Interviewer: The site on this DUF1877 family protein from Porphyromonadaceae mixes hydrophobic side chains with glutamates, a lysine and exposed loop backbone. How does a 76-residue minibinder cover the greasy parts while satisfying the polar ones?

The target: MGMIASYKMVDPDVIDRLLQLDHEDLSEELSEINKDPRYETIDIGKSWDGLHFLLTGKSAVVPMKENLLSESIVGSHLFCEDEDNDFVAYTRFEELEPLISTFKNINKRTLYKKFSPDLFSKSKIYPDIWNTKNKAELFEFLYETGYKKLLRFYRSALKHKKCIIVTIQ

The starting binder: NARYNELLEAAEFVTEFARWLARKAGTPASDRRADEFAAEASRIARRYMRGEDPDELSRERERLLARVGREKLGLS

Computed backbone of the complex, before any changes:
């Protein structure tokens, strides 16, 4: 299973092309896309599970169907449903506006009050670093390098009429 | 070596966190301190490859992360 969550905005026809590939060809094509500087990319590092848990109350290792907050972190659709394969998902351009509407309405103060490193540790949220009393600084890290960074990226994708590929590897 | 990967991945998180704090502080001293923490985190992961107990190494990493947060690398 992948350990860094990465987000790449692509033209819609790229999604359609990838959907026609079998698993081996898909993996190879994604590797080439990852190397291609034409495709704008960000990552939220190892913050994906923590941010997902903070937003939804559940670990991202079992994505929540029909939950726009979960989809903001792990994508809306899987390229492959087989759990033995790498995690790769996508969100279509037409899905971005309701996703952004939900994602942008997060109140920072409310989110901070929900953040409990002890609960994260007891819930075994990836990675194994939550046994700490660094609440304020760690929250700001998740908020700035995860939530805000991702929201900016989704807004840019909407503006440029792009689809999103999500990989966690 | 699943245990080594867990320690390495946690070390990478500690490094990202420390460097993020240093960037917010914006001084050469904070950058140097973050590099020291990053080196410390990497040494913990490498000690696993030398046969040290991974549970003790995980506890050391937890203490390191706590120290990073306490120092705030000059933010306060």
């Amino acid at each position: 299973m992948g350990m860094i969550a990465s987000y790449k905005m692509v033209d819609p026809d790229v999604i359609d092309r990838l959907l026609q590939l079998d698993h081996e060809d898909l993996s190879e094509e994604l590797s080439e896309i990852n190397k291609d500087p034409r495709y704008e990319t960000i990552d939220i590092g190892k913050s994906w599970d923590g941010l997902h848990f903070l937003l939804t109350g559940k670990s991202a290792v079992v994505p929540m169907k029909e939950n726009l907050l979960s989809e903001s972190i792990v994508g809306s659709h899987l390229f492959c449903e087989d759990e033995d394969n790498d995690f790769v998902a996508y969100t279509r351009f037409e899905e971005l506006e309701p996703l952004i509407s939900t994602f942008k309405n997060i109140n920072k103060r409310t989110l901070y009050k929900k953040f409990s490193p002890d609960l994260f540790s007891k819930s075994k949220i990836y990675p194994d670093i939550w046994n700490t009393k660094n609440k304020a600084e760690l929250f700001e890290f998740l908020y700035e390098t995860g939530y805000k960074k991702l929201l900016r990226f989704y807004r840019s994708a909407l503006k440029h009429k792009k689809c999103i590929i999500v990989t966690i590897q | 070596n699943a245990r080594y990967n867990e320690l390495l991945e946690a070390a990478e998180f500690v490094t990202e966190f420390a460097r993020w704090l240093a960037r917010k502080a914006g001084t050469p001293a904070s950058d140097r301190r973050a590099d020291e923490f990053a080196a410390e985190a990497s040494r913990i992961a490498r000690r696993y490859m030398r046969g040290e107990d991974p549970d003790e190494l995980s506890r050391e990493r937890e203490r390191l992360l706590a120290r990073v947060g306490r120092e705030k690398l000059g933010l306060s």

Designer: Every structure and change in binding here is a prediction, with no measurement behind it. The starting design, our first lead, meets the site through helix 1, which presents aromatic and acidic side chains, with further contacts from helix 3 and the loop after it.

Interviewer: What happens with Phe13Val/Arg61His in the binder?

Designer: Predicted affinity falls sharply. In the lead, Phe13 on helix 1 nestles against target Lys46, Pro127, Ile129, Leu138 and Phe141, while Arg61 on helix 3 forms a salt bridge with target Asp128. The variant has no reliable bound structure, and either shortened side chain could be responsible.

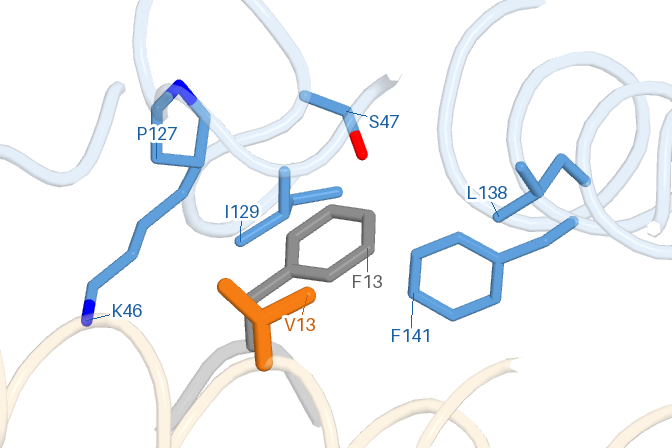
Phe13Val near target Ile129, Leu138 and Phe141, with the old side chain gray, the new one orange and target residues blue. In every panel, a dashed line is a polar contact in that particular model; the text goes by what most predictions agree on, which may be fewer bonds.

Interviewer: And Ala10Val/Phe17Leu?

Designer: There is a large fall in predicted affinity. On helix 1, Ala10 only grazes target Ile129, whereas Phe17 rests on target Glu137, Leu138 and Phe141. Both substitutions stay hydrophobic, and without a dependable pose, the contacts leave the loss unexplained.

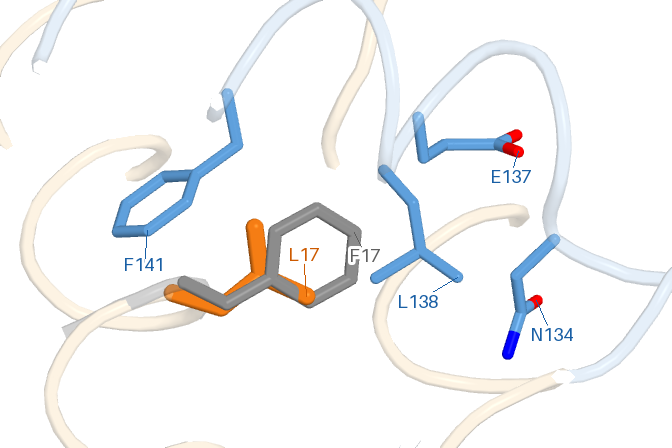
Phe17Leu beside target Glu137, Leu138 and Phe141.

Interviewer: How does Phe13Leu/Glu62Gln fare?

Designer: Predicted affinity falls steeply, and the binder's placement becomes uncertain. Glu62 on helix 3 originally hydrogen-bonds to target Asn131. Glutamine could in principle do likewise, so I suspect the missing aromatic ring, though the pair cannot be separated.

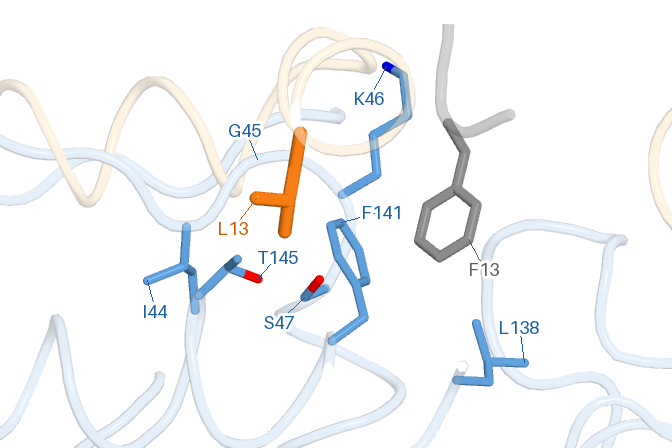
Phe13Leu laid onto the earlier pose, near target Lys46, Leu138 and Phe141.

Interviewer: What about Phe13Arg/Phe17Tyr?

Designer: Predicted affinity falls a long way, with no clear docking. Both phenylalanines normally touch target Leu138 and Phe141. Bringing a charge and a hydroxyl there probably means stripping away their water without supplying replacement partners.

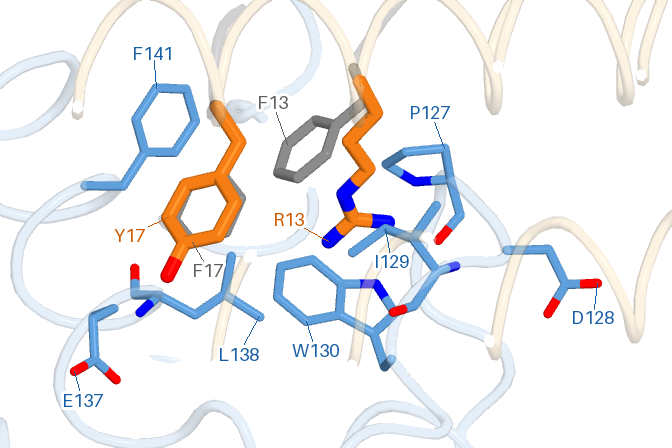
Phe13Arg/Phe17Tyr overlaid on the earlier pose, near target Ile129, Leu138 and Phe141.

Interviewer: And Phe17Glu/Gly69Leu?

Designer: A steep fall in predicted affinity follows. Binder Phe17 gives way to an acid that may repel target Glu137. Gly69 on helix 3 only brushes target Asn134 and Glu137, and the variant's pose is too uncertain to show what leucine does there.

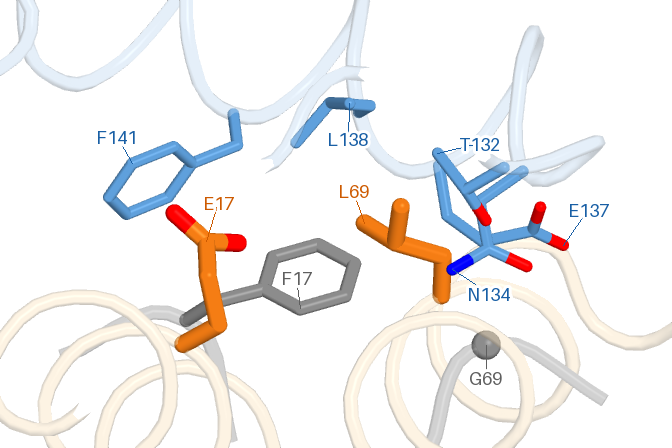
Phe17Glu/Gly69Leu laid onto the earlier pose, near target Asn134, Glu137 and Phe141.

Interviewer: What comes of Glu9Asp/Phe13Leu/Glu16Phe?

Designer: Predicted affinity falls heavily, leaving no trustworthy pose. On the lead's helix 1, Glu9 touches target Lys46 and hydrogen-bonds to target Tyr126, while Glu16 makes little contact. Losing Phe13 is a recurring suspect, but it is not isolated.

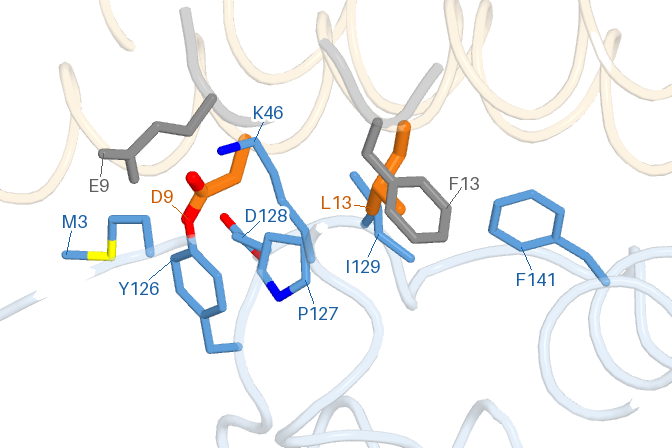
Glu9Asp/Phe13Leu overlaid on the earlier pose, near target Lys46, Tyr126 and Phe141.

Interviewer: How about Glu9Trp/Glu12Asp/Gly69Ser?

Designer: Predicted affinity falls, and the bound arrangement is unclear. Tryptophan may disrupt the hydrogen bond to target Tyr126, and shortening binder Glu12 may strain its salt bridge with target Lys46.

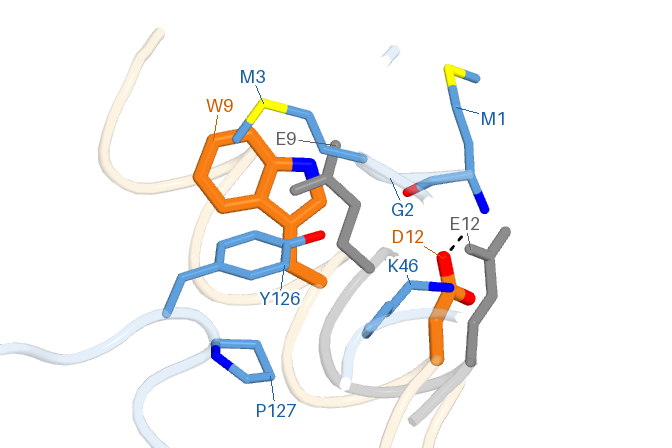
Glu9Trp/Glu12Asp beside target Lys46 and Tyr126.

Interviewer: And Leu21Ile/Leu65Ala?

Designer: Here predicted affinity falls, so the start remains the current lead. Binder Leu21 has no lasting target contact, but Leu65 on helix 3 lies against target Ile129 and Thr132. Alanine would plausibly give up that packing, though no firm pose confirms it.

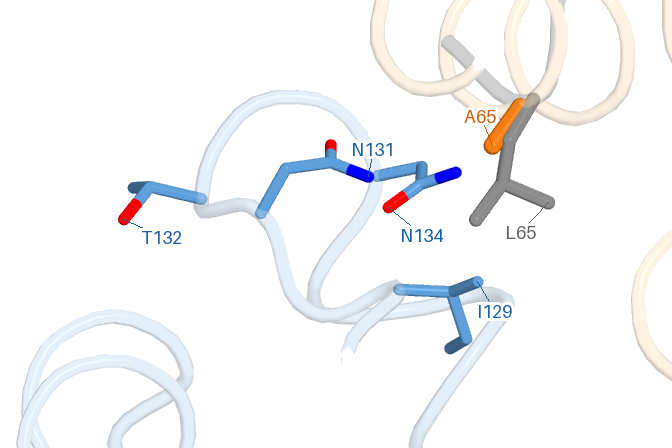
Leu65Ala beside target Ile129, Thr132 and Asn134.

Interviewer: What does Ala10Gln/Ser30Ala/Gly69Leu do?

Designer: Predicted affinity rises sharply, making this the current lead. Binder Gln10 hydrogen-bonds to the backbone of target Pro127 and Asp128, and Leu69 reaches target Thr132, Asn134 and Leu138. Position 30 on helix 2 stays out of contact. The longer side chains seem to fill underused space, outweighing the loss of binder Arg61's salt bridge and Leu65's backbone hydrogen bond, but neither earns sole credit.

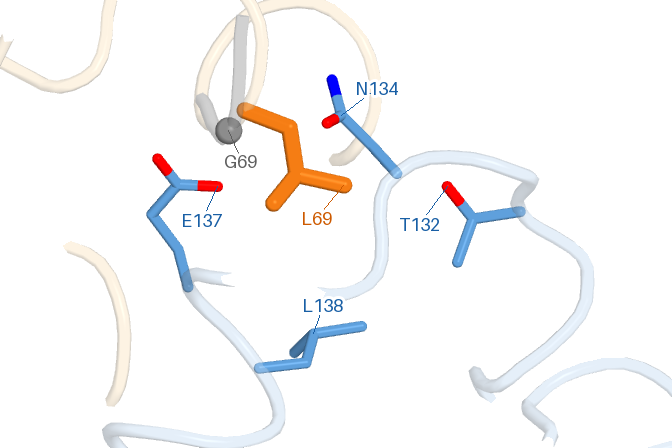
Gly69Leu beside target Thr132, Asn134 and Leu138.

Interviewer: On that background, what about Phe17Arg?

Designer: Predicted affinity falls drastically, and no convincing pose remains. This substitution comes alone, suggesting that the patch around target Leu138 and Phe141 tolerates a long, charged side chain poorly, even with an acid nearby.

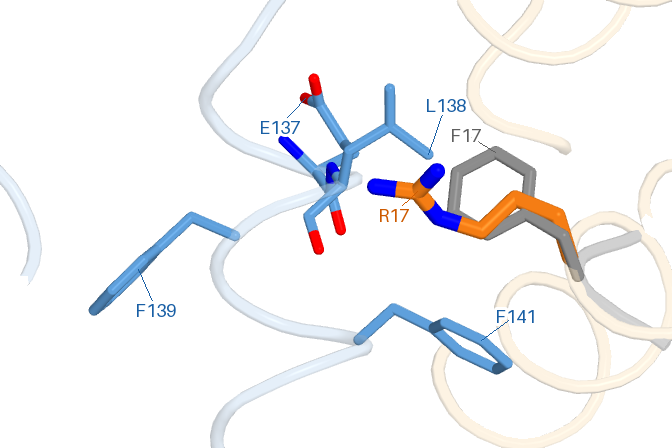
Phe17Arg laid onto the earlier pose, near target Glu137, Leu138 and Phe141.

Interviewer: And Phe17Val?

Designer: Predicted affinity rises, and valine is carried forward. It keeps only the contact with target Phe141, and binder Leu69 leaves target Thr132. However, binder Glu16 now settles against target Gly45 and Lys46, hydrogen-bonding to the lysine's backbone. A compact hydrophobic residue may let the helix seat better. The earlier leucine came with another substitution on a different background, so it is no clean comparison.

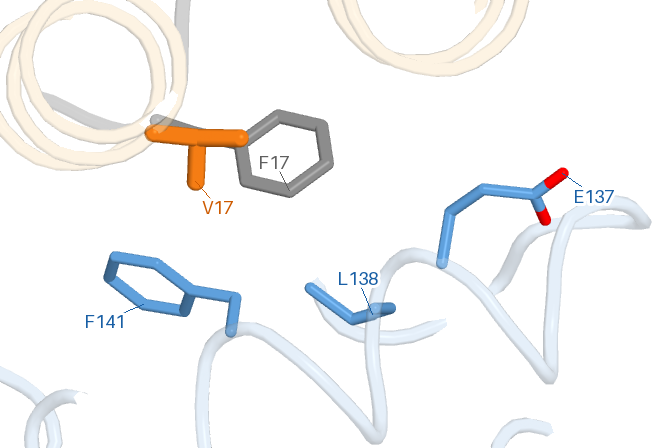
Phe17Val beside target Glu137, Leu138 and Phe141.

Interviewer: How does Glu9Asp/Arg61Leu compare?

Designer: A rise in predicted affinity makes it the current lead. Binder Asp9 retains the hydrogen bond to target Tyr126 and adds one to the backbone of target Gly2. Leu61 merely skims target Ile129, where arginine packs. Target Lys46 loses contact with binder Phe13 but gains a salt bridge with binder Glu16. The shorter acid may fit this polar edge better, so its earlier poor showing could reflect its companions.

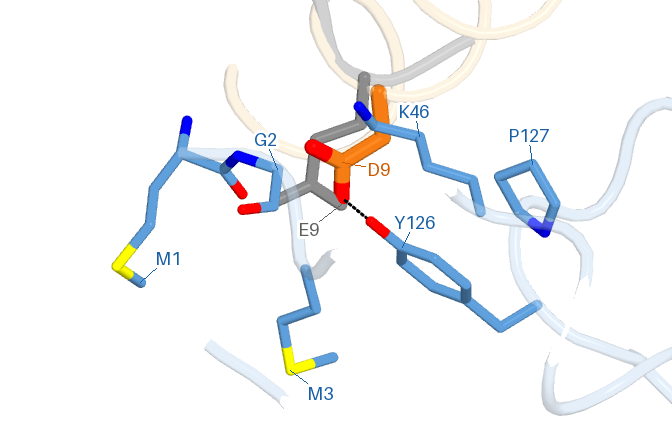
Glu9Asp beside target Gly2, Lys46 and Tyr126.

Interviewer: What about Glu12Gln/Glu16Trp/Trp20Lys?

Designer: Predicted affinity falls sharply. The salt bridges to target Lys46 from positions 12 and 16 disappear. Binder Trp20, spread over target Glu140, Phe141, Glu144 and Thr145, becomes a lysine pairing only with Glu140. The binder shifts and its Gln10 loses hold of the loop. New contacts, including binder Trp16 on target Phe141, apparently cannot compensate.

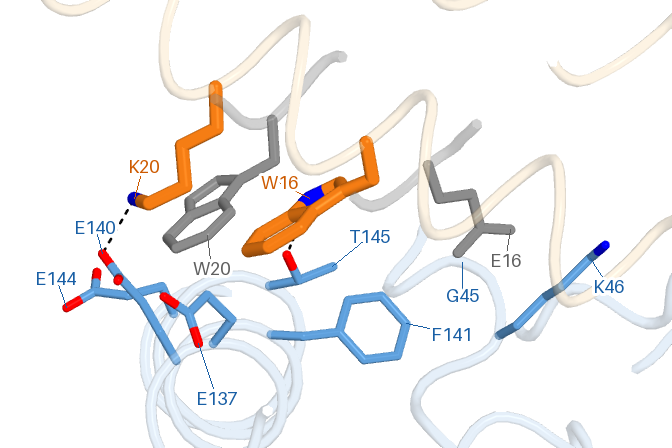
Glu16Trp/Trp20Lys near target Lys46, Glu140, Phe141 and Thr145.

Interviewer: And Lys24Arg/Ala34Ile/Lys72Phe?

Designer: This time predicted affinity falls. Binder Lys24 on helix 1 and Lys72 in the loop form salt bridges with target Glu144 and Glu137, respectively. Neither replacement holds a contact, although arginine keeps the charge. Position 34 on helix 2 stays off the interface, so the lost ion pairs are the likelier cause.

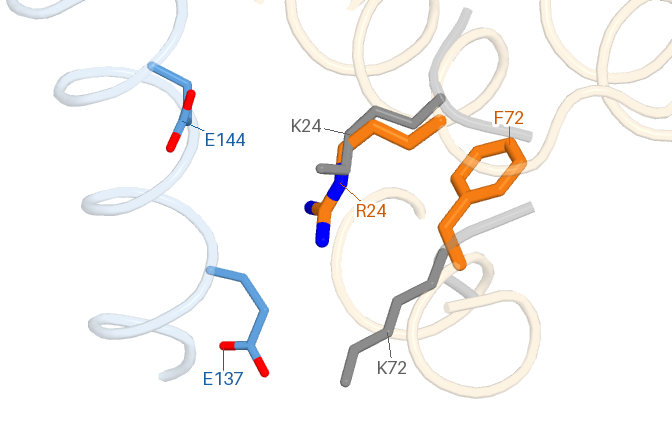
Lys24Arg/Lys72Phe with target Glu137 and Glu144.

Interviewer: What happens with Gln10Ser/Leu61Arg/Glu62Asp?

Designer: Predicted affinity falls. Binder Ser10 still touches target Ile129 but loses glutamine's backbone hydrogen bonds, presumably for lack of reach. Binder Arg61 meets target Ile129 and Asp62 hydrogen-bonds to target Asn131, seemingly without making up the difference.

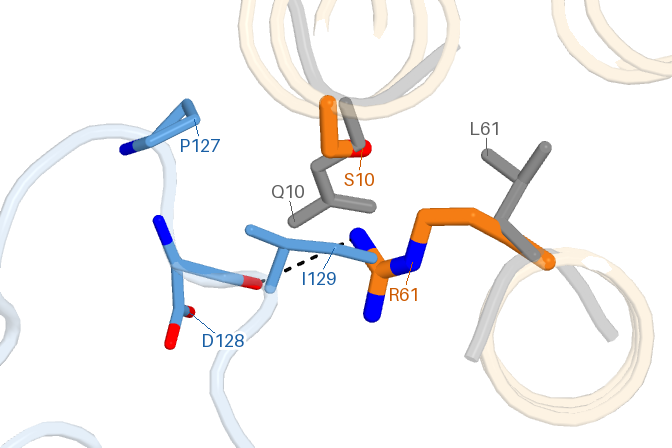
Gln10Ser/Leu61Arg beside target Pro127, Asp128 and Ile129.

Interviewer: And Leu69Glu?

Designer: The result is a fall in predicted affinity. Glutamate gains a hydrogen bond to target Thr132 but surrenders packing against target Asn134 and Leu138. It also sits against target Glu137, where like charges probably repel.

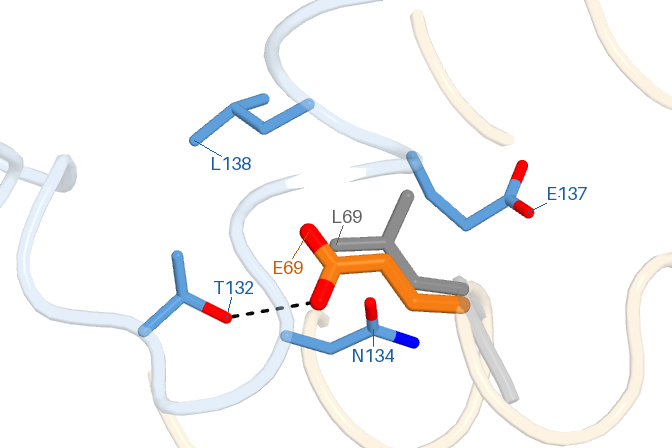
Leu69Glu beside target Thr132, Glu137 and Leu138.

Interviewer: How about Phe13Glu/Leu69Tyr/Arg70Asn?

Designer: Predicted affinity falls greatly, with no credible pose. Glutamate replaces a ring surrounded by target Pro127, Ile129, Trp130, Leu138 and Phe141, likely a costly place for a charge. Binder Tyr69 might also crowd its site, while Arg70 has little contact to lose.

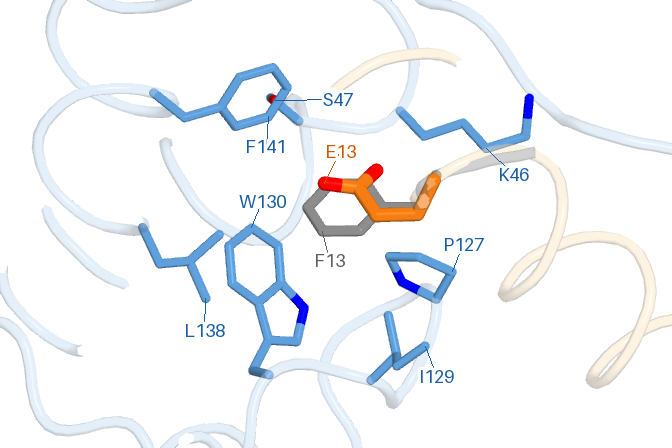
Phe13Glu overlaid on the earlier pose, near target Ile129, Trp130 and Phe141.

Interviewer: And Asp9Ser/Ala66His?

Designer: Predicted affinity is essentially unchanged, and the current lead stays. Binder Ser9 still hydrogen-bonds to target Tyr126, switching its backbone partner from target Gly2 to Met1. His66 on helix 3 adds a hydrogen bond to target Asn134. Position 9 may not need a charge, unless the substitutions offset each other.

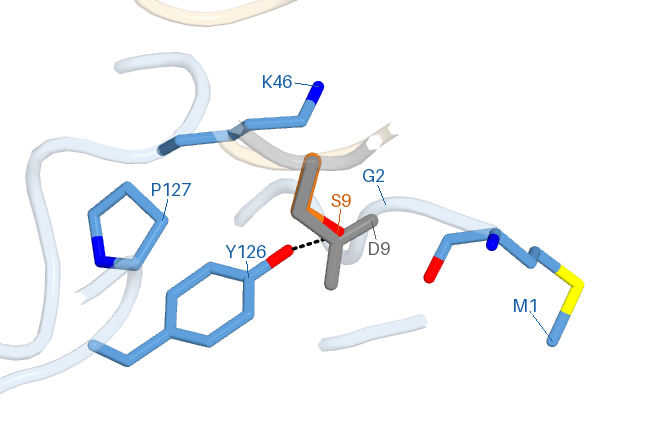
Asp9Ser beside target Met1, Gly2 and Tyr126.

Interviewer: Which design comes out best overall?

Designer: The one carrying Glu9Asp/Ala10Gln/Phe17Val/Ser30Ala/Arg61Leu/Gly69Leu. Its predicted affinity is far above the start's, and its interface is modelled with confidence.

Its sequence: NARYNELLDQAEFVTEVARWLARKAGTPAADRRADEFAAEASRIARRYMRGEDPDELSRELERLLARVLREKLGLS

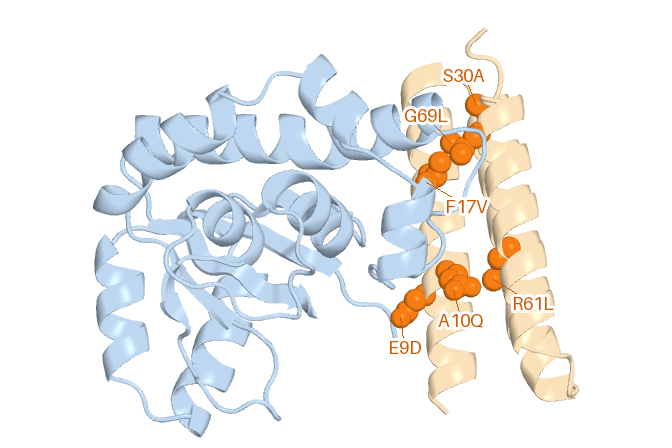
The final complex, with the target pale blue, the binder pale orange and side chains that differ from the start as orange spheres.

Interviewer: So what does this target want from a binder?

Designer: The predictions favor a hydrophobic centre, with binder Phe13, compact Val17 and broad Trp20 around target Phe141, and binder Leu69 against target Leu138. Around it, they favor a short hydrogen-bonding residue at position 9 and a glutamine at 10 that reaches the target's loop backbone. Binder glutamates at 12 and 16 pair with target Lys46, and lysines at 24 and 72 with target Glu144 and Glu137. They argue against charge at 13 or 17, an acid at 69, and combinations that remove the rings at 13 or 20 or the outer salt bridges.